Mutations in a minibinder against archaeal A-type ATP synthase subunit F

The target is subunit F of an archaeal A-type ATP synthase: MKIVVVGDRDMINGFQLAGIKDSYEAEDPWKMKEILNEIKYMKDVAIVIISRRMAREIRDYINEWKKEKGIYPIILEIPDKKEVEVEDPMRSLVKRAIGIDILKR

The starting design is a minibinder of 82 residues: SLSSATKALLKLLRENGLYPDEAIDQIAAALNRVSNFEKLDGDDDDADEIDETVVYGLALYASLDDDAPEEVVEFARERAAQ

Computed backbone of the complex, before any changes:
Amino acid sequence: MKIVVVGDRDMINGFQLAGIKDSYEAEDPWKMKEILNEIKYMKDVAIVIISRRMAREIRDYINEWKKEKGIYPIILEIPDKKEVEVEDPMRSLVKRAIGIDILKR
Amino acid sequence: SLSSATKALLKLLRENGLYPDEAIDQIAAALNRVSNFEKLDGDDDDADEIDETVVYGLALYASLDDDAPEEVVEFARERAAQ
């Protein structure tokens, strides 16, 4: 079973570092819609991870996509950095420390 | 039913504020659905690997940026190439 990721460059880079090879860059919601249409023909997809910020702009399309595909593959919408960006130097330091610790595992 | 490793990674994301609580809940619910489906096919190891890879990617995306130290980027690149 495959993991597919659709999001901006930063999102794609992060998930590619985790070893996810089926990752597709979408700079805007219209490109995301185009890619999701292509994913319909992919076999053995367990989960599709997409930017919540972009999915919000194509909500009706996502709802119709789920009706056509049923429960599977699972669509997981996650916030991206633009949605949760925080101007706190201490939090940025904590994030970097956690990232380093995760990579060494 | 999520693996202990997956639960630990989700707890780390939640406790350190890398994602809002509602996002963590949605992630856990989605992964639990994936795990339940894969376990019905009799492939529990595959389900755990999918879940752990997803949460590992979530952690890397949230934790690393353009300013990441070169050593960290190089380590991550080598791991991704395996």

The site on the target is largely hydrophobic. Its strands supply Ile3, Ile47, Ile49, Ile74, Leu76 and Ile78, and a helix adds Met11, Gly14, Phe15, Leu17 and Ala18. Loops contribute Met1, Ile71, Tyr72 and Pro79, and the charged residues include Asp10, Arg52, Asp80 and Lys81. All structures and outcomes described here are computed predictions, untested by experiment.

Trial 1 changes Leu58 to Ala and Tyr61 to Phe in helix 3 of the starting design. Both original residues touch target Phe15 and Ile78, and the tyrosine also meets target Asp10, Met11 and Asp80 and hydrogen-bonds to Lys81. Predicted binding is greatly reduced, and the starting design remains the current lead. The binder shifts, the alanine only grazes target Phe15, and the phenylalanine keeps most of the ring's neighbours but loses Lys81. Lost hydrophobic bulk and lost hydrogen bonding are both plausible causes.

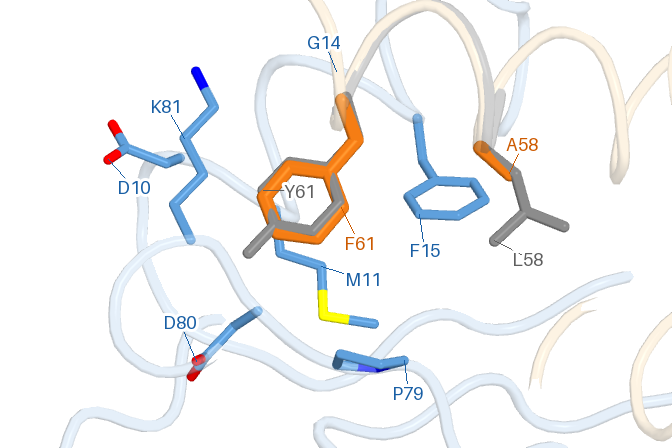
Leu58 to Ala and Tyr61 to Phe, with old side chains gray, new ones orange, and target residues, including Met11, Phe15 and Lys81, blue. Here and below, any dashes link polar atoms that lie close in one sampled model; some don't hold up in repeat predictions, and the text doesn't count them.

Trial 2 combines Phe37 to Asp in helix 2 with Ala59 to Val in helix 3. The old residues rest on target Tyr72 and Ile102, respectively. Predicted binding is essentially unchanged, and neither mutation is kept. In a shifted pose, the aspartate hydrogen-bonds to target Tyr72, while the valine finds no lasting partner. A polar gain may offset lost packing.

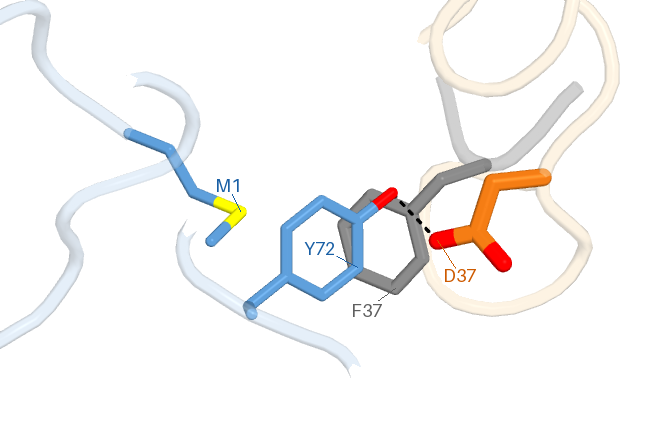
Phe37 to Asp beside target Met1 and Tyr72.

In trial 3, Tyr19 to Leu in a loop and Ala23 to Asn in helix 2 alter residues that lie against target Pro79. Predicted binding is sharply reduced, and the pair is discarded. The variant cannot be placed reliably, so its contacts are unknown. Proline associates well with aromatic and other nonpolar groups, so removing the ring or adding a polar amide could each be costly.

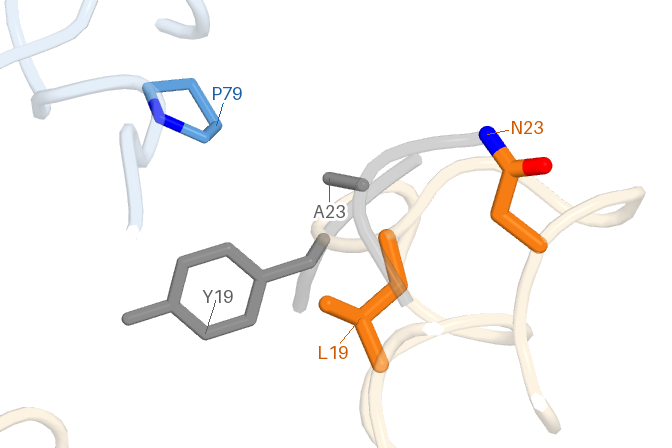
Tyr19 to Leu and Ala23 to Asn near target Pro79, with the variant overlaid on the earlier pose.

Trial 4 changes Gly57 to Thr in helix 3 and Ala76 to Gly in helix 4. Binder Gly57 skims target Gly14, Phe15 and Ala18, while binder Ala76 touches target Leu17 and Leu103. The result is a large reduction in predicted binding, and the current lead stands. The threonine presses on target Phe15, Ala18 and Ile20, the new glycine scarcely reaches the target, and the binder moves. A branched side chain may crowd a close fit, or the glycine may weaken helix 4 and its packing.

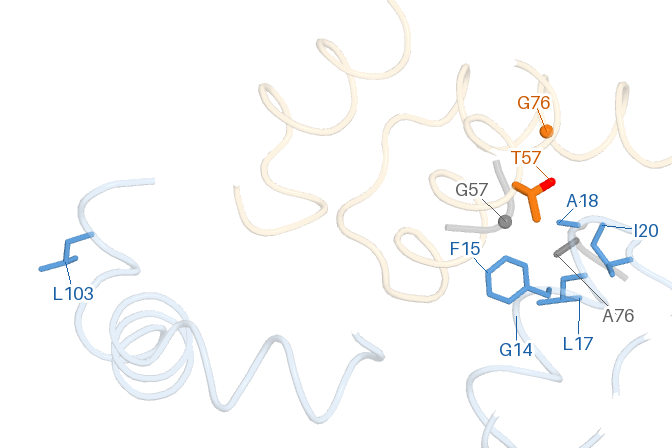
Gly57 to Thr and Ala76 to Gly among target Phe15, Leu17, Ala18, Ile20 and Leu103.

Trial 5 brings Glu38 to Leu in helix 2 and Glu49 to Arg in helix 3. The first glutamate touches target Met1, and the second has no stable contact. Predicted binding is improved, and this variant becomes the current lead. The leucine contacts target Met1 and Tyr72, with a backbone hydrogen bond to the latter. The arginine hydrogen-bonds to the backbone of target Met1, as binder Asp46 now does. Leucine probably suits the methionine and aromatic ring better than a carboxylate, and arginine offers a long-reaching donor, but their shares cannot be separated.

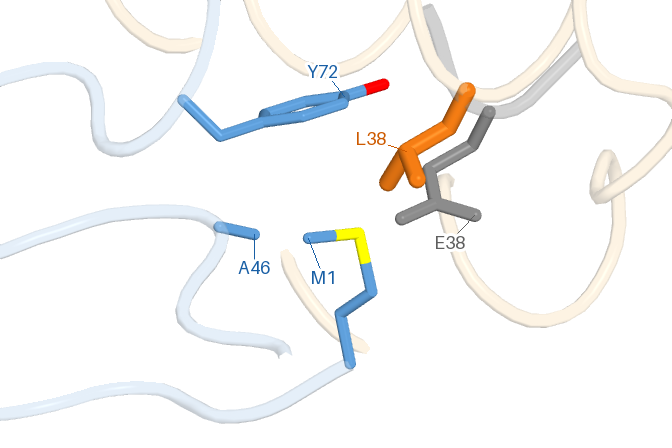
Glu38 to Leu with target Met1, Ala46 and Tyr72.

Trial 6 pairs Tyr19 to Phe, at target Pro79, with Ala30 to Val, where helix 2 meets target Leu76. Predicted binding stays about the same, so the current lead is retained. Both new residues keep the same partners, suggesting that the tyrosine hydroxyl is dispensable and that position 30 has room for slightly more bulk.

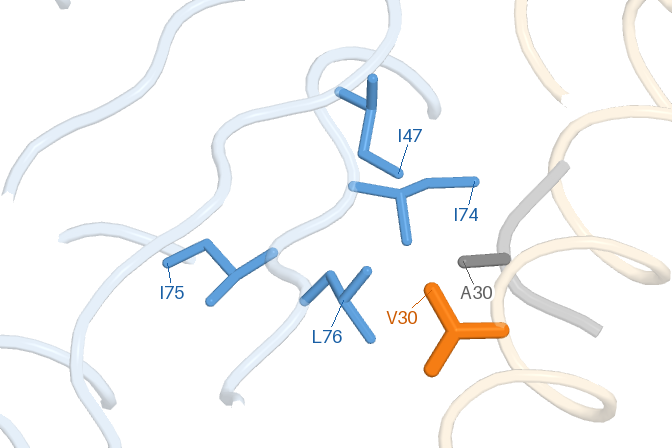
Ala30 to Val near target Ile47, Ile74 and Leu76.

Trial 7 changes Phe37 to Asn and, in a loop, Asp43 to Arg. In the current lead the phenylalanine touches target Ile71 and Tyr72, with a backbone hydrogen bond to Tyr72, while the aspartate has no regular partner. The pair improves predicted binding, and both mutations join the current lead. The asparagine preserves those contacts and adds a hydrogen bond to the backbone of target Ile71, and the arginine lies against target Met1. An amide can donate a hydrogen bond, unlike the aspartate tried earlier, which may matter, although the arginine could equally account for the gain.

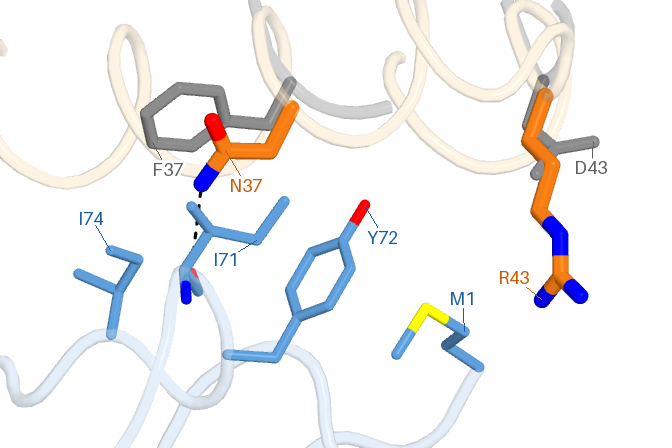
Phe37 to Asn and Asp43 to Arg with target Met1, Ile71, Tyr72 and Ile74.

In trial 8, Ala23 to Val enlarges a neighbour of target Pro79, and Asp67 to Pro replaces a loop residue lacking any consistent contact. Predicted binding is effectively unchanged, and neither is adopted. The valine still meets target Pro79, and the new proline remains unengaged. Position 23 appears to accept a somewhat larger nonpolar group.

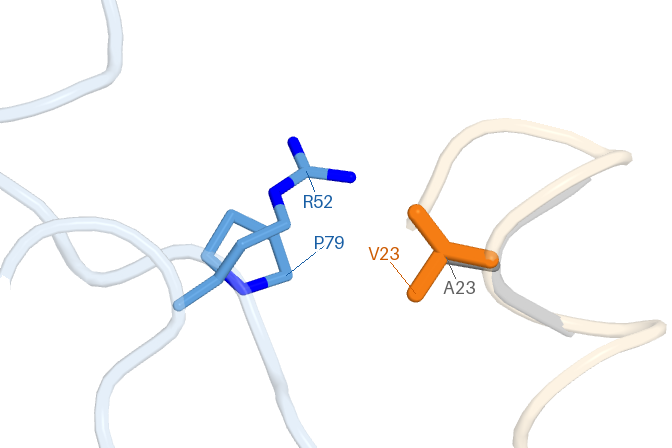
Ala23 to Val near target Arg52 and Pro79, with the old binder overlaid on the new pose.

Trial 9 repeats Ala23 to Val, now with Leu60 to Ile in helix 3, where the leucine touches target Leu17 and Ala18. Predicted binding holds level, leaving the current lead in place. The valine stays on target Pro79, and the isoleucine adds target Gly14 to the leucine's partners. This patch seems tolerant of a change in branching.

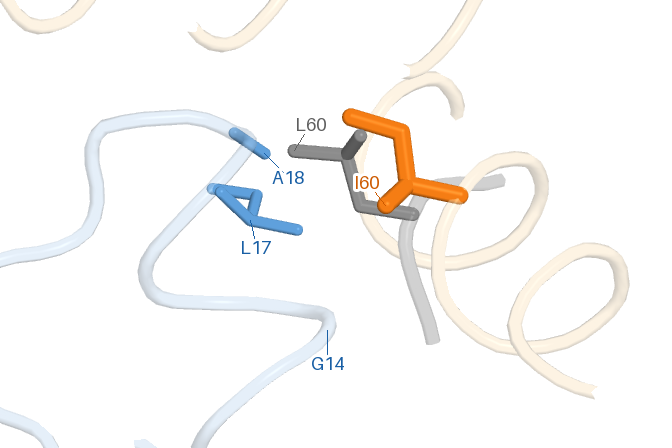
Leu60 to Ile with target Gly14, Leu17 and Ala18, the old binder superposed on the new pose.

Trial 10 changes Tyr56 to Leu and Leu64 to Met in helix 3. The tyrosine sits on target Ala18, and binder Leu64 only brushes target Leu17 and Lys81. There is no appreciable change in predicted binding, and the pair is set aside. The new leucine keeps target Ala18, and the methionine reaches target Asn13 and Gly14. An aromatic ring appears unnecessary at position 56.

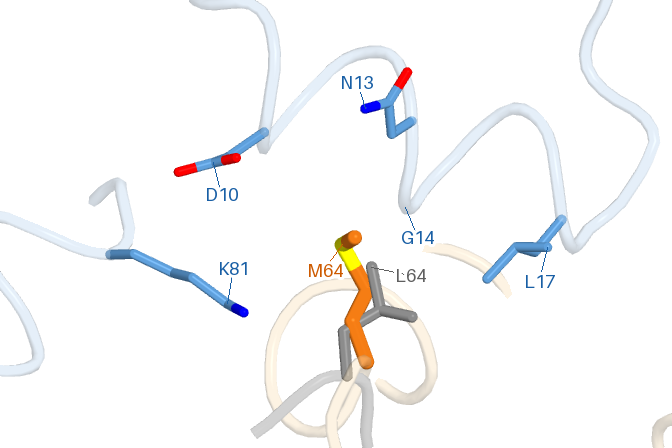
Leu64 to Met among target Asn13, Gly14, Leu17 and Lys81.

Trial 11 introduces Glu22 to Met and Arg33 to Trp in helix 2. The glutamate forms a salt bridge with target Arg52, and binder Arg33 lies along target Ile74. Predicted binding is reduced by a wide margin, and both are dropped. The methionine has no steady partner, the tryptophan still touches target Ile74, and the shifted binder loses the hydrogen bond from its Asn37 to target Ile71. The missing salt bridge may be responsible, or the bulky indole may displace the helix.

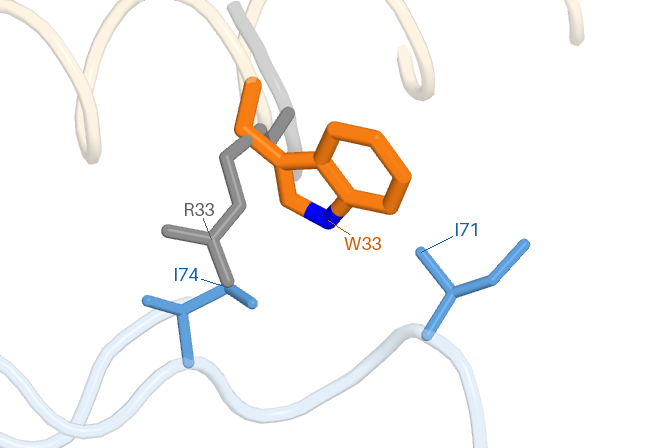
Arg33 to Trp beside target Ile71 and Ile74.

Trial 12 couples Leu64 to Met, at the light contact with target Leu17 and Lys81, with Asp66 to Gly, at a loop position without a stable partner. Predicted binding is much the same, and the current lead stays. The methionine now rests on target Leu17 and makes a backbone hydrogen bond to Lys81, while the glycine remains unengaged. These added contacts apparently bring little net benefit.

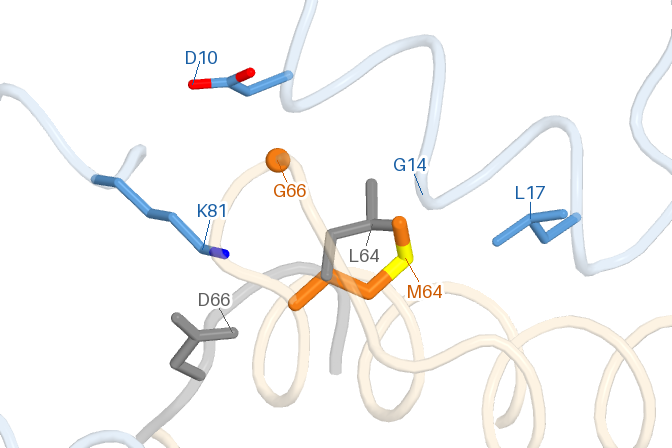
Leu64 to Met and Asp66 to Gly near target Asp10, Leu17 and Lys81, with the old binder overlaid on the new pose.

Trial 13 changes Ile27 to Gln, where helix 2 touches target Leu76 and Ile78, and the loosely engaged Leu64 to Phe. A large reduction in predicted binding follows, and the variant is rejected. No dependable pose emerges, so contacts cannot explain the result. A polar amide would plausibly be unfavourable against the hydrophobic strand, though the phenylalanine may also fit poorly.

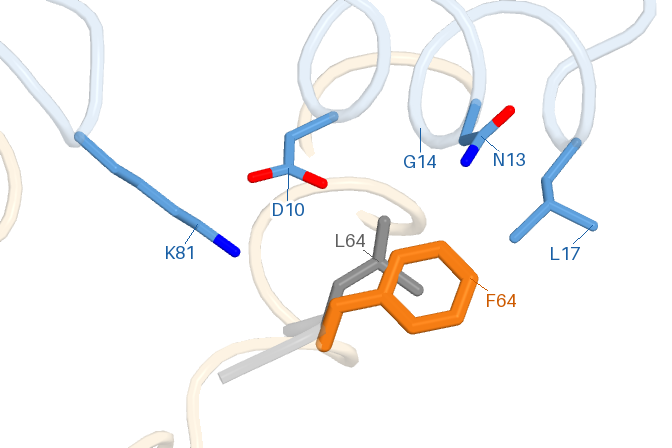
Leu64 to Phe near target Asn13, Gly14, Leu17 and Lys81, with the variant superposed on the earlier pose.

Trial 14 makes Asp41 to Phe in helix 2 and Val54 to Trp in helix 3. The aspartate hydrogen-bonds to target Tyr72, and the valine nestles against target Ile3 and Ile49. Predicted binding is greatly reduced, and neither mutation survives. The binder's placement is again uncertain. Tryptophan may be too large for the valine's space, and phenylalanine cannot reproduce the aspartate's hydrogen bond.

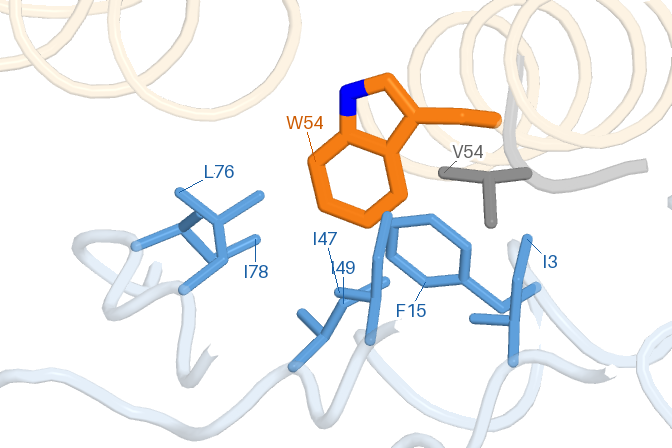
Val54 to Trp among target Ile3, Phe15, Ile47, Ile49, Leu76 and Ile78.

Trial 15 joins Tyr56 to Leu with Leu60 to Val. Both original residues touch target Ala18, and binder Leu60 also meets target Leu17. Predicted binding is about unchanged, so the current lead is kept. The new leucine holds target Ala18, the valine contacts target Gly14, Leu17 and Leu103, and binder Arg79 gains hydrogen bonds to the backbone of target Leu103 and Arg105. Both positions seem to accept smaller hydrophobic groups.

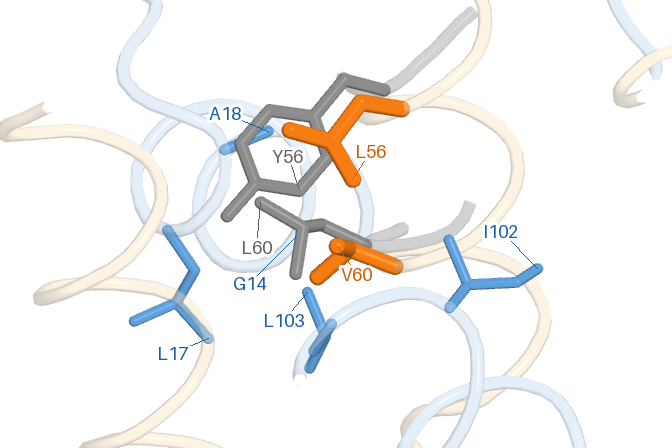
Tyr56 to Leu and Leu60 to Val near target Gly14, Leu17, Ala18 and Leu103, with the old binder overlaid on the new pose.

Trial 16 changes Gln26 to Trp in helix 2 and Leu64 to Glu. The glutamine grazes target Arg52, Leu76 and Glu77, as the leucine does target Leu17 and Lys81. Predicted binding is strongly reduced, and the pair is not retained. The tryptophan lies on target Arg52, while the glutamate touches target Asn13 and hydrogen-bonds to the backbone of Gly14. These contacts do not explain the loss, though repulsion from target Asp10 or crowding by the indole is conceivable.

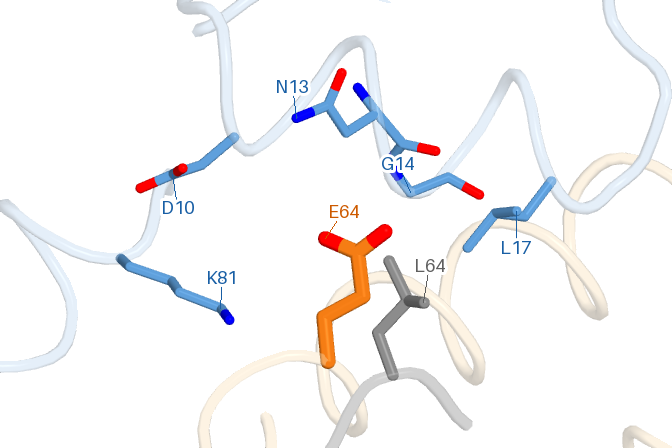
Leu64 to Glu with target Asp10, Asn13, Gly14, Leu17 and Lys81.

The best design overall comes from trial 7. It carries Phe37 to Asn, Glu38 to Leu, Asp43 to Arg and Glu49 to Arg, its predicted binding is improved over the start, and its interface is modelled with confidence.

Its sequence is: SLSSATKALLKLLRENGLYPDEAIDQIAAALNRVSNNLKLDGRDDDADRIDETVVYGLALYASLDDDAPEEVVEFARERAAQ

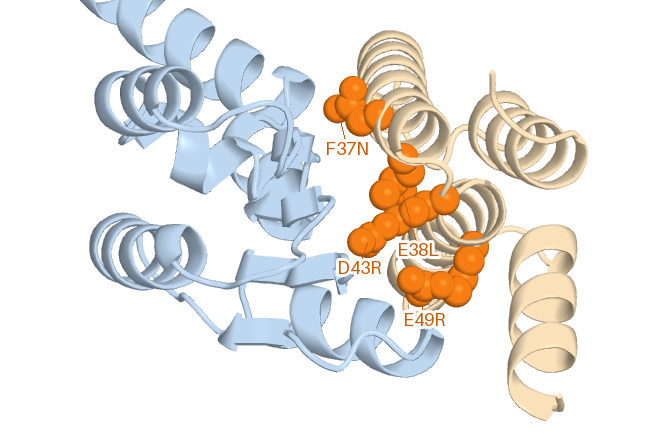
The final complex, with the target pale blue, the binder pale orange, and side chains that differ from the start as orange spheres.

The predictions favor a binder whose helices 2 and 3 cover the target's hydrophobic surface with closely fitting side chains. Binder Ile27, Ala30, Val34, Ile50, Val54 and Leu58 form this face, with Gly57 close against the target helix and Tyr61 combining ring packing with hydrogen bonds to target Lys81. Around it, the favored design has an aromatic residue at 19 and a small nonpolar one at 23 against target Pro79, and an acid at 22 opposite target Arg52. The gains come near target Met1, Ile71 and Tyr72, where binder Leu38 and Arg43 supply packing, and Asn37 and Arg49 join Asp41 and Asp46 in hydrogen bonding.

Modest nonpolar exchanges at binder positions 23, 30, 56 and 60, or methionine at 64, leave predicted binding about the same. The predictions argue against added bulk at 26, 33, 54 or 57, polar amides at 23 or 27, shrinking 58, phenylalanine or glutamate at 64, and removing the ring at 19, the acids at 22 and 41 or the hydroxyl at 61. Each of these warnings rests on a pair of mutations, so it marks a suspect rather than an established cause.